Q: A lone tyrosine stands among the greasy and acidic side chains of this site, on an archaeal NIF system FeS cluster assembly NifU N-terminal domain-containing protein.

The target is: MSDDIVYSAIIDEHYQEPRNFGKIENPDEQIMETNPTCGDTIAMYVKIGEGKIKDIKYVAKGCLISVASASILSENVEGKSIETVMDMKKTDVLGNLGLTLGPAREKCALLSYDALIKMIKDYKSKNSQ

The starting minibinder, 68 residues long, is: RRLRGYSRRFTRYYRLFRDFYERHRGTPRARNPAPVRFLVRHYKKDVGRPPPRKVETLEEFLDWYDSQ

The predicted pose of the binder on its target:
Amino acid sequence: MSDDIVYSAIIDEHYQEPRNFGKIENPDEQIMETNPTCGDTIAMYVKIGEGKIKDIKYVAKGCLISVASASILSENVEGKSIETVMDMKKTDVLGNLGLTLGPAREKCALLSYDALIKMIKDYKSKNSQ
Amino acid sequence: RRLRGYSRRFTRYYRLFRDFYERHRGTPRARNPAPVRFLVRHYKKDVGRPPPRKVETLEEFLDWYDSQ
């Protein structure tokens, strides 16, 4: 049958029961991003140790796609090296949702990715000096 | 098929994801971790514990489940 049914069920679960939702008290980095087109927002928090994401949390307000994408992304990057995360492409993030999205929904899907990449870049600039 | 003692909801998910796997076997889509994570999570909800062996791919879950 259709792949849309499989990925719709996965996406709906991640929206209803988002993984890693919340804040970190003393994060190594945090960031807040807004999608100016639709007003979706995300605050992301990480702890980094030995070059790996030891903990990741976020608070997201927005559409189904933006929340579900943040949840899936957080699961995929938890425990990974920051270099692995920096090697991720937008197409990888979009592909993990398994659905074909129009341009507006692609921006929703990428809000968390853009926030994460900026946050890791900030971490690296502070710790490469 | 023979999903004795499992909920109708889990049985429906199992059949749906088995069909998905058969359509994509041998391709990168079959290796995406989200489908197997979904099935393991719903198995845990239905049975109260994880599968008795470590399953990391959709193929591993389906093969184990079919062997019961």
């Amino acid at each position: 049958m259709s792949d849309d049914i499989v990925y719709s069920a996965i996406i709906d679960e991640h929206y209803q029961e988002p993984r890693n939702f919340g804040k970190i008290e003393n994060p190594d980095e945090q960031i807040m991003e807004t999608n100016p087109t639709c007003g979706d927002t995300i605050a992301m928090y990480v702890k980094i140790g030995e070059g790996k994401i030891k903990d990741i949390k976020y608070v997201a307000k927005g559409c189904l796609i933006s929340v579900a994408s943040a949840s899936i992304l957080s699961e995929n990057v938890e425990g990974k090296s920051i270099e692995t995360v920096m090697d991720m492409k937008k197409t990888d993030v979009l592909g993990n949702l398994g659905l074909t999205l129009g341009p507006a929904r692609e921006k929703c899907a990428l809000l968390s990715y853009d926030a994460l990449i900026k946050m890791i870049k900030d971490y690296k600039s502070k710790n490469s000096q | 098929r023979r999903l004795r003692g499992y909920s109708r909801r889990f049985t429906r998910y199992y059949r749906l994801f088995r069909d998905f796997y058969e359509r994509h076997r041998g391709t990168p889509r079959a290796r995406n971790p989200a489908p197997v994570r979904f099935l393991v999570r719903h198995y845990k909800k239905d049975v109260g514990r994880p599968p008795p062996r470590k399953v990391e791919t959709l193929e591993e879950f389906l093969d184990w489940y079919d062997s019961q």

How do they meet?

A: Mainly through the binder's first two helices and the loop between them. Every structure and binding effect here is inferred by computation, not observed. Each mutant is compared with the baseline, the best design so far.

Q: Up, down or flat: predicted binding after R23Y?

A: Flat. In helix 1, binder Arg23 forms a salt bridge with target Asp3 and hydrogen-bonds to the backbone of target Met1. Tyrosine trades both for packing against Met1, so those polar links seem dispensable.

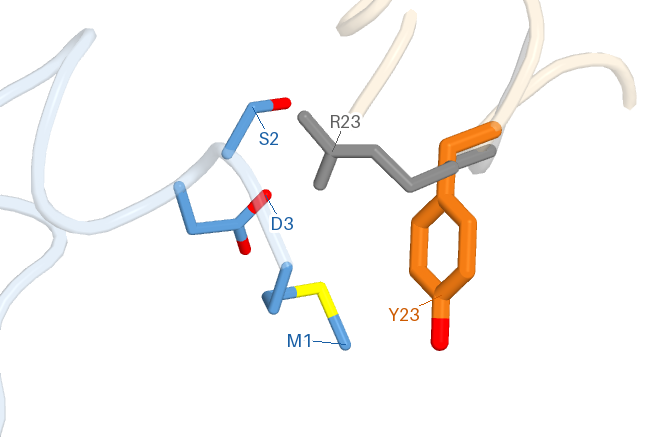
R23Y, with the old side chain gray, the new one orange, and target Met1, Ser2 and Asp3 blue. Only one of the repeated predictions is pictured each time, with dashes for its possible hydrogen bonds; the discussion ignores those that don't recur across predictions.

Q: How does V55P alter the modelled interaction?

A: It leaves it about the same. Neither residue at this loop position keeps contact with the target. Binder Arg37 loses its salt bridge to target Glu75, at no evident cost.

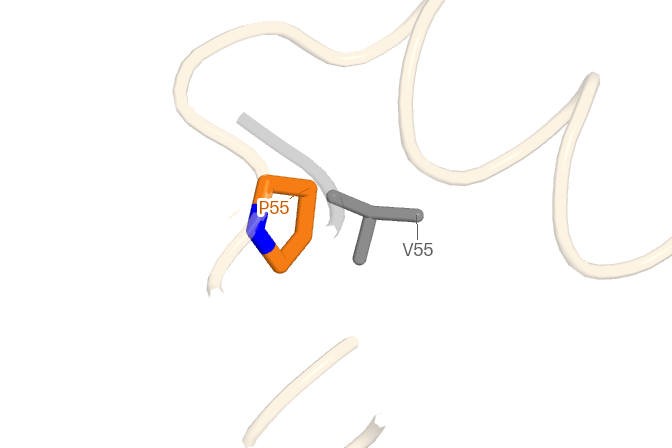
V55P, with no target residue close enough to draw.

Q: Would A34Y be expected to make binding worse or better?

A: Far worse. Binder Ala34, in helix 2, rests against target Ile10. Tyrosine also reaches target Ile72 and hydrogen-bonds to Asn76, while binder Arg37 loses its own bond to Asn76 and its packing against Glu75. The rigid ring may be too bulky here.

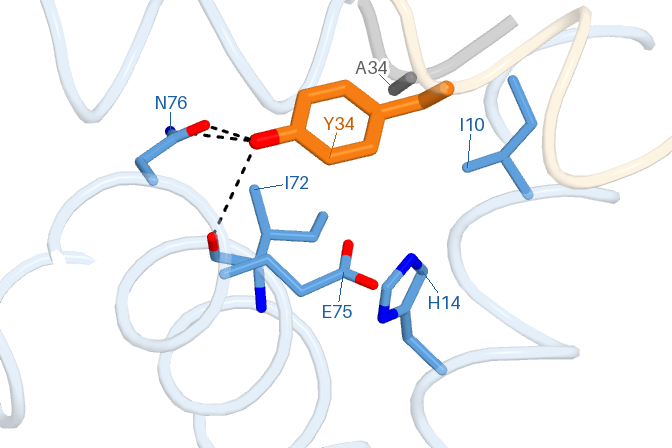
A34Y beside target Ile10, His14, Ile72, Glu75 and Asn76.

Q: Is R12Y/V36A favourable or unfavourable?

A: Neither; it is predicted to be neutral. Binder Arg12 in helix 1 and Val36 in helix 2 have no lasting target contacts. The new tyrosine only grazes target Ile5, the alanine stays clear, and binder Asn32 loses its hydrogen bond to target Tyr7.

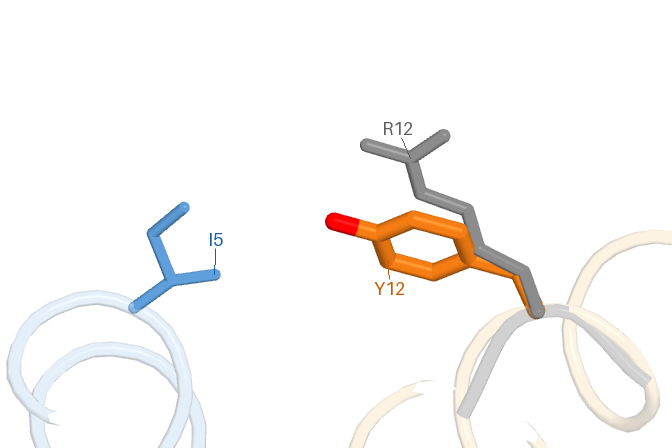
R12Y near target Ile5.

Q: Does binding go up, go down or stay flat with P50E?

A: The prediction is flat. Proline and glutamate both stay off the target at this loop position, so the added charge has no partner there.

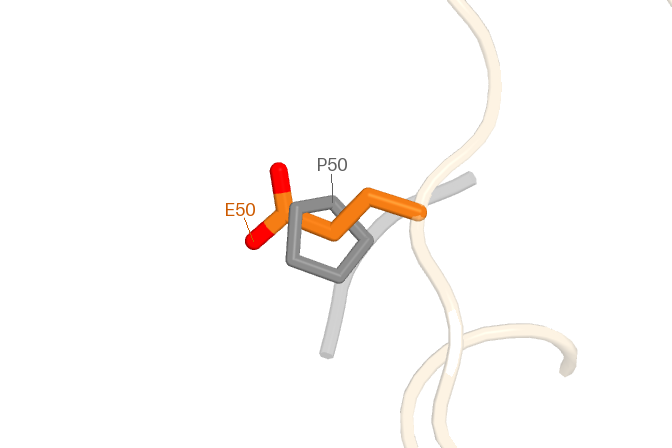
P50E, with no target residue within drawing range.

Q: What does R41Y/H42Y do to the interaction?

A: It diminishes it in the model. In helix 2, binder Arg41 forms salt bridges with target Glu13 and Glu75. Tyr41 instead hydrogen-bonds to target Glu17 and still lies against Arg19, while binder Tyr42 keeps histidine's hydrogen bond to Glu13. Losing a positive charge among acids is a plausible cause, though the substitutions are not separated.

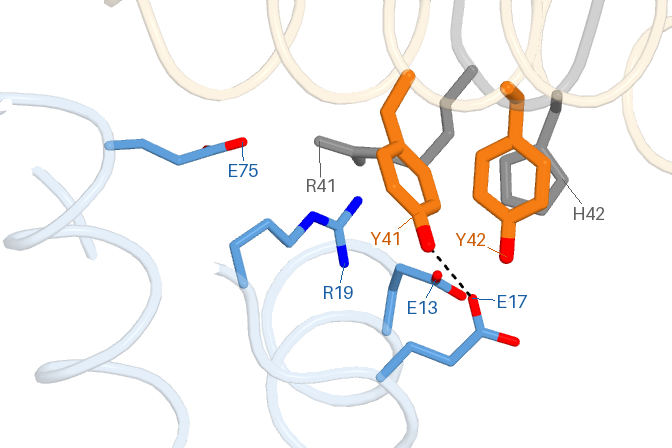
R41Y/H42Y with target Glu13, Glu17, Arg19 and Glu75.

Q: Would R37P make a worse binder or a better one?

A: Worse, by prediction. Binder Arg37 pairs with target Glu75 and hydrogen-bonds to Asn76; proline keeps only the packing against Glu75. It may also distort helix 2, since binder Ala34 loses target Ile10 and binder Lys45 loses its salt bridge to target Glu17.

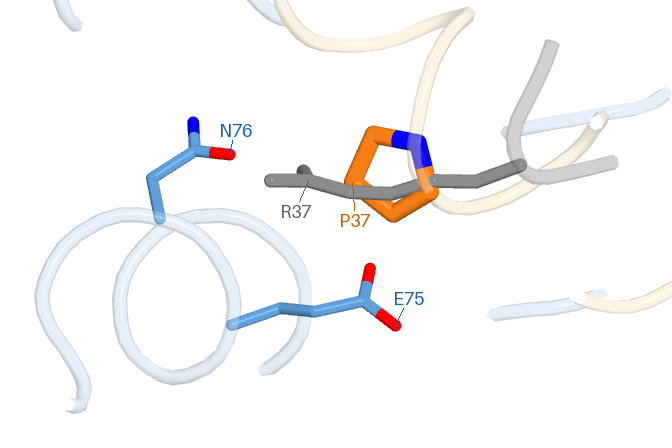
R37P facing target Glu75 and Asn76.

Q: Does F38R/R41D favour or disfavour binding?

A: It is computed to be strongly unfavourable. Binder Phe38 ordinarily covers target Ala9, Ile10 and Glu13. The mutant has no reliable placement, so its contacts are unknown. Putting charge on a largely nonpolar patch and turning an acid toward target glutamates could both hurt.

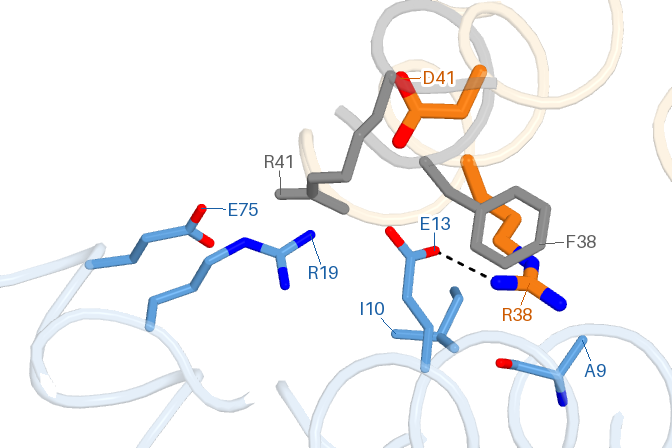
F38R/R41D with target Ala9, Ile10, Glu13, Arg19 and Glu75.

Q: Up, down or flat after Y65F?

A: Predicted binding goes up, and Y65F joins the baseline. It removes a hydroxyl in binder helix 3, where neither ring stays in touch with the target. The contacts don't explain the gain.

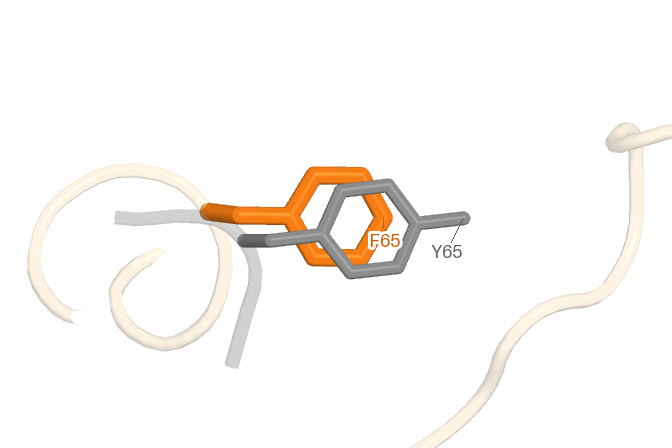
Y65F, with no target residue near enough to show.

Q: How does H24N/L39M change the interaction?

A: The modelled interaction is enhanced, and both are carried forward. In helix 1, binder Asn24 retains histidine's hydrogen bond to target Asp3 without the packing. Position 39, in helix 2, remains off the interface. The backbone of binder Arg29 gains a hydrogen bond to target Tyr7, but neither substitution can take the credit alone.

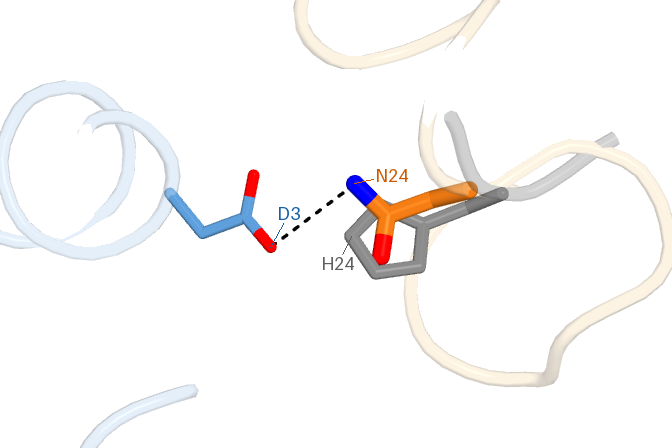
H24N next to target Asp3.

Q: Should F20H bind worse or better?

A: Neither, as modelled. Binder Phe20, in helix 1, lies against target Asp3, Val6 and Tyr7. Histidine preserves the latter two contacts and hydrogen-bonds to Asp3, perhaps offsetting the loss of binder Arg23's salt bridge and Arg29's backbone bond to Tyr7.

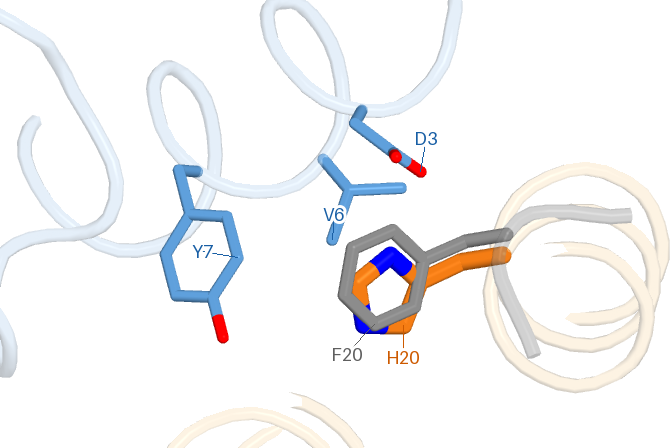
F20H against target Asp3, Val6 and Tyr7.

Q: Is A34E favourable or unfavourable?

A: It looks neutral in the prediction. Glutamate keeps alanine's contact with target Ile10 and, like tyrosine, reaches Ile72 and hydrogen-bonds to Asn76. This time binder Arg37 keeps its bond to Asn76. A flexible chain may fit more easily, with its charge cancelling the benefit of extra packing.

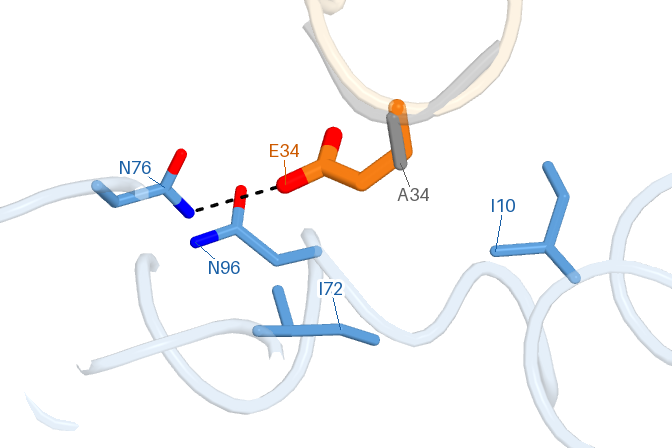
A34E among target Ile10, Ile72, Asn76 and Asn96.

Q: Which way does binding move with P35Y?

A: It is predicted to stay flat. Binder Pro35, in helix 2, touches target Tyr7 and Ile10, and tyrosine adds Val6. The binder's loop gains a hydrogen bond to target Asn96 but loses those to Tyr7 and Gly98, which may even things out.

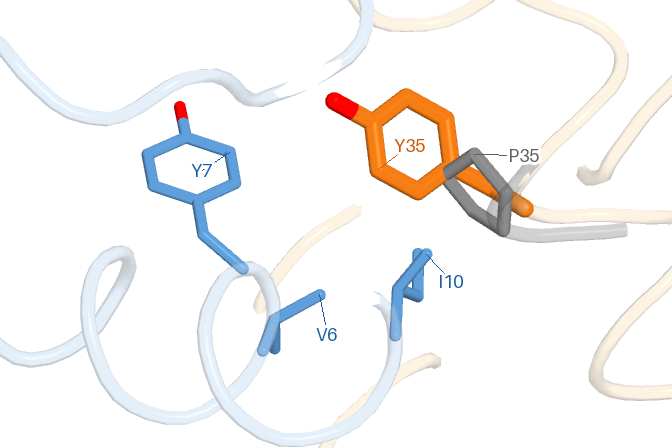
P35Y beside target Val6, Tyr7 and Ile10.

Q: How does F17Y affect the interaction?

A: The computed interaction is greatly diminished. Binder Phe17, in helix 1, sits on target Val6 and Ile10. Tyrosine keeps both and hydrogen-bonds to the Val6 backbone, but binder Arg29 loses its bond to Tyr7 and Arg37 its salt bridge to Glu75. Accommodating a hydroxyl in this greasy spot may shift the wider interface.

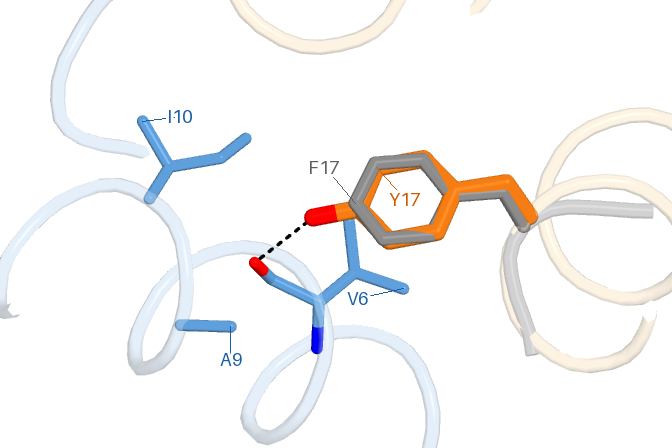
F17Y with target Val6, Ala9 and Ile10.

Q: Would A34L make binding worse or better?

A: Better, in the prediction, and it enters the baseline. Where alanine touches only target Ile10, leucine meets Tyr7, Ile10, Ile72 and Leu97. Binder Asn32 moves its hydrogen bond from Tyr7 to the backbone of target Asn96. Leucine seems to fill a hydrophobic hollow without tyrosine's bulk or glutamate's charge.

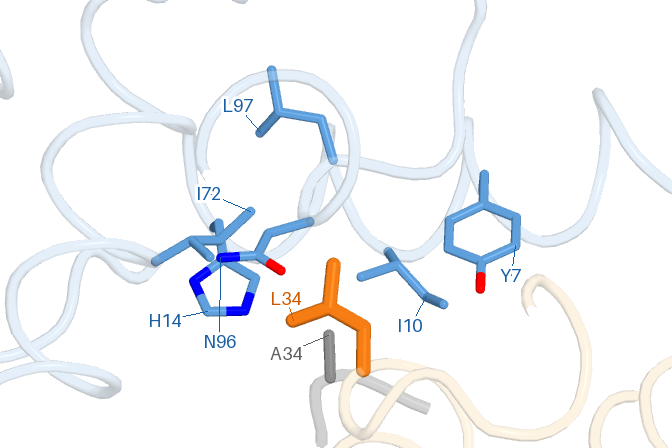
A34L among target Tyr7, Ile10, His14, Ile72, Asn96 and Leu97.

Q: Does F17L/P35L help or hinder?

A: Neither is predicted. Both binder positions let go of target Ile10, with Leu17 keeping target Val6 and Leu35 keeping target Tyr7. Binder Leu34 and Phe38 still cover Ile10, which may make these nonpolar swaps tolerable.

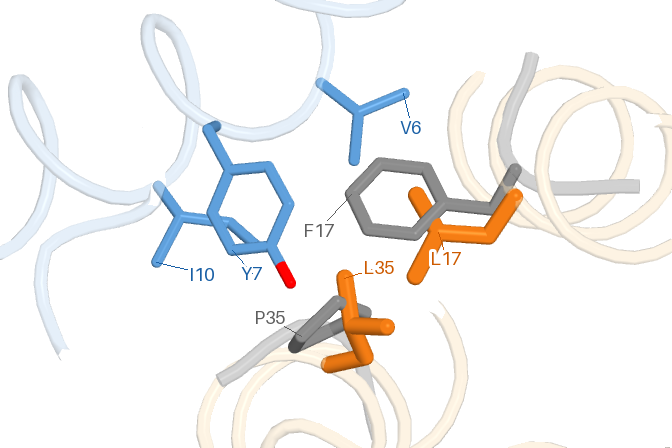
F17L/P35L with target Val6, Tyr7 and Ile10.

Q: Up, down or flat for F17H/R29P?

A: Predicted binding is sharply down. Binder His17 keeps target Val6 but loses Ile10. In the loop, binder Arg29 hydrogen-bonds to the backbones of target Asp3 and Gly98, and both bonds to and leans on Tyr7; proline merely brushes Tyr7. Binder Leu34 also loses that ring. Either substitution, or both, could be responsible.

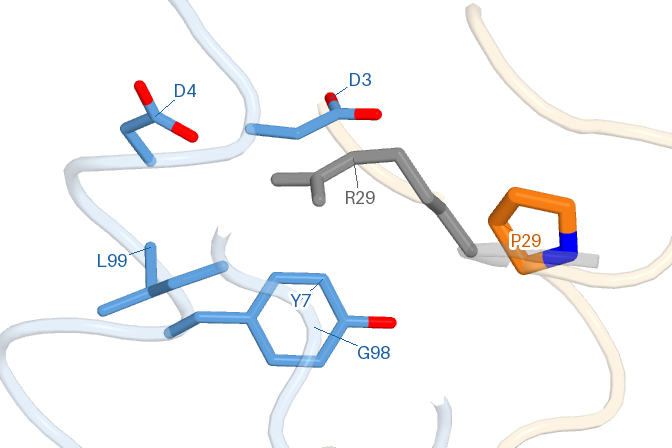
R29P near target Asp3, Asp4, Tyr7, Gly98 and Leu99.

Q: What effect does L16M have on the interaction?

A: Essentially none in the model. Binder Leu16, in helix 1, touches target Ile5 and Val6, whereas methionine touches only Ile5. Binder Arg29 also loses its bond to the Asp3 backbone. Another greasy chain apparently suffices here.

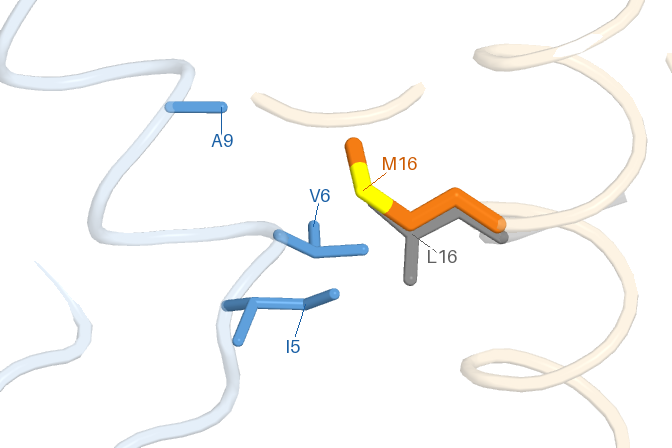
L16M beside target Ile5, Val6 and Ala9.

Q: Would R29V/R37A bind worse or better?

A: Far worse, as computed. Binder Val29 only skims target Tyr7 and loses arginine's hydrogen bonds, Ala37 gives up target Glu75 and Asn76, and Leu34 again loses Tyr7. Short nonpolar chains seem unable to replace arginine's reach, though each substitution's share is unknown.

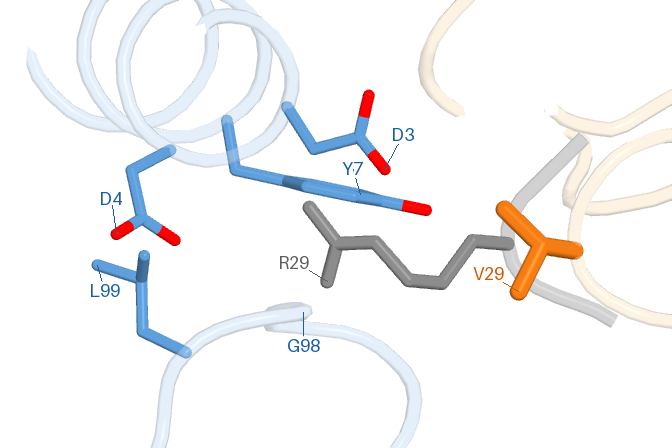
R29V near target Asp3, Asp4, Tyr7, Gly98 and Leu99.

Q: Which design ranks best overall?

A: The one carrying H24N/A34L/L39M/Y65F. It is predicted to bind far better than the start, with a confidently modelled interface.

Its sequence is: RRLRGYSRRFTRYYRLFRDFYERNRGTPRARNPLPVRFMVRHYKKDVGRPPPRKVETLEEFLDWFDSQ

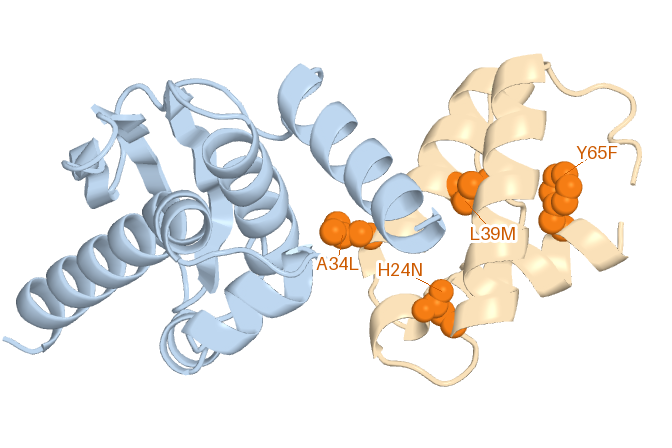
The final complex, with the target pale blue, the binder pale orange and the substituted side chains as orange spheres.

Q: What does this target want from a binder?

A: The predictions favour a nonpolar core over target Val6, Tyr7 and Ile10, built from binder Leu16, Phe17, Phe20, Pro35 and Phe38, with Leu34 extending it to target Ile72 and Leu97. Positions 16, 20 and 35 tolerate some variation.

Around that core, they favour long, positively charged binder side chains: Arg29 reaching the target backbone, Arg37 by target Glu75 and Asn76, and Arg41 and Lys45 toward the target's Glu13 and Glu17 patch. They also favour binder Asn24 together with Met39, and Phe65, for less clear reasons.

They argue against tyrosine at 17 or 34, proline at 37, and the paired substitutions that remove Arg29 or Arg41. An added hydrogen bond is no guarantee: both of those tyrosines make one, and both are predicted to weaken binding greatly.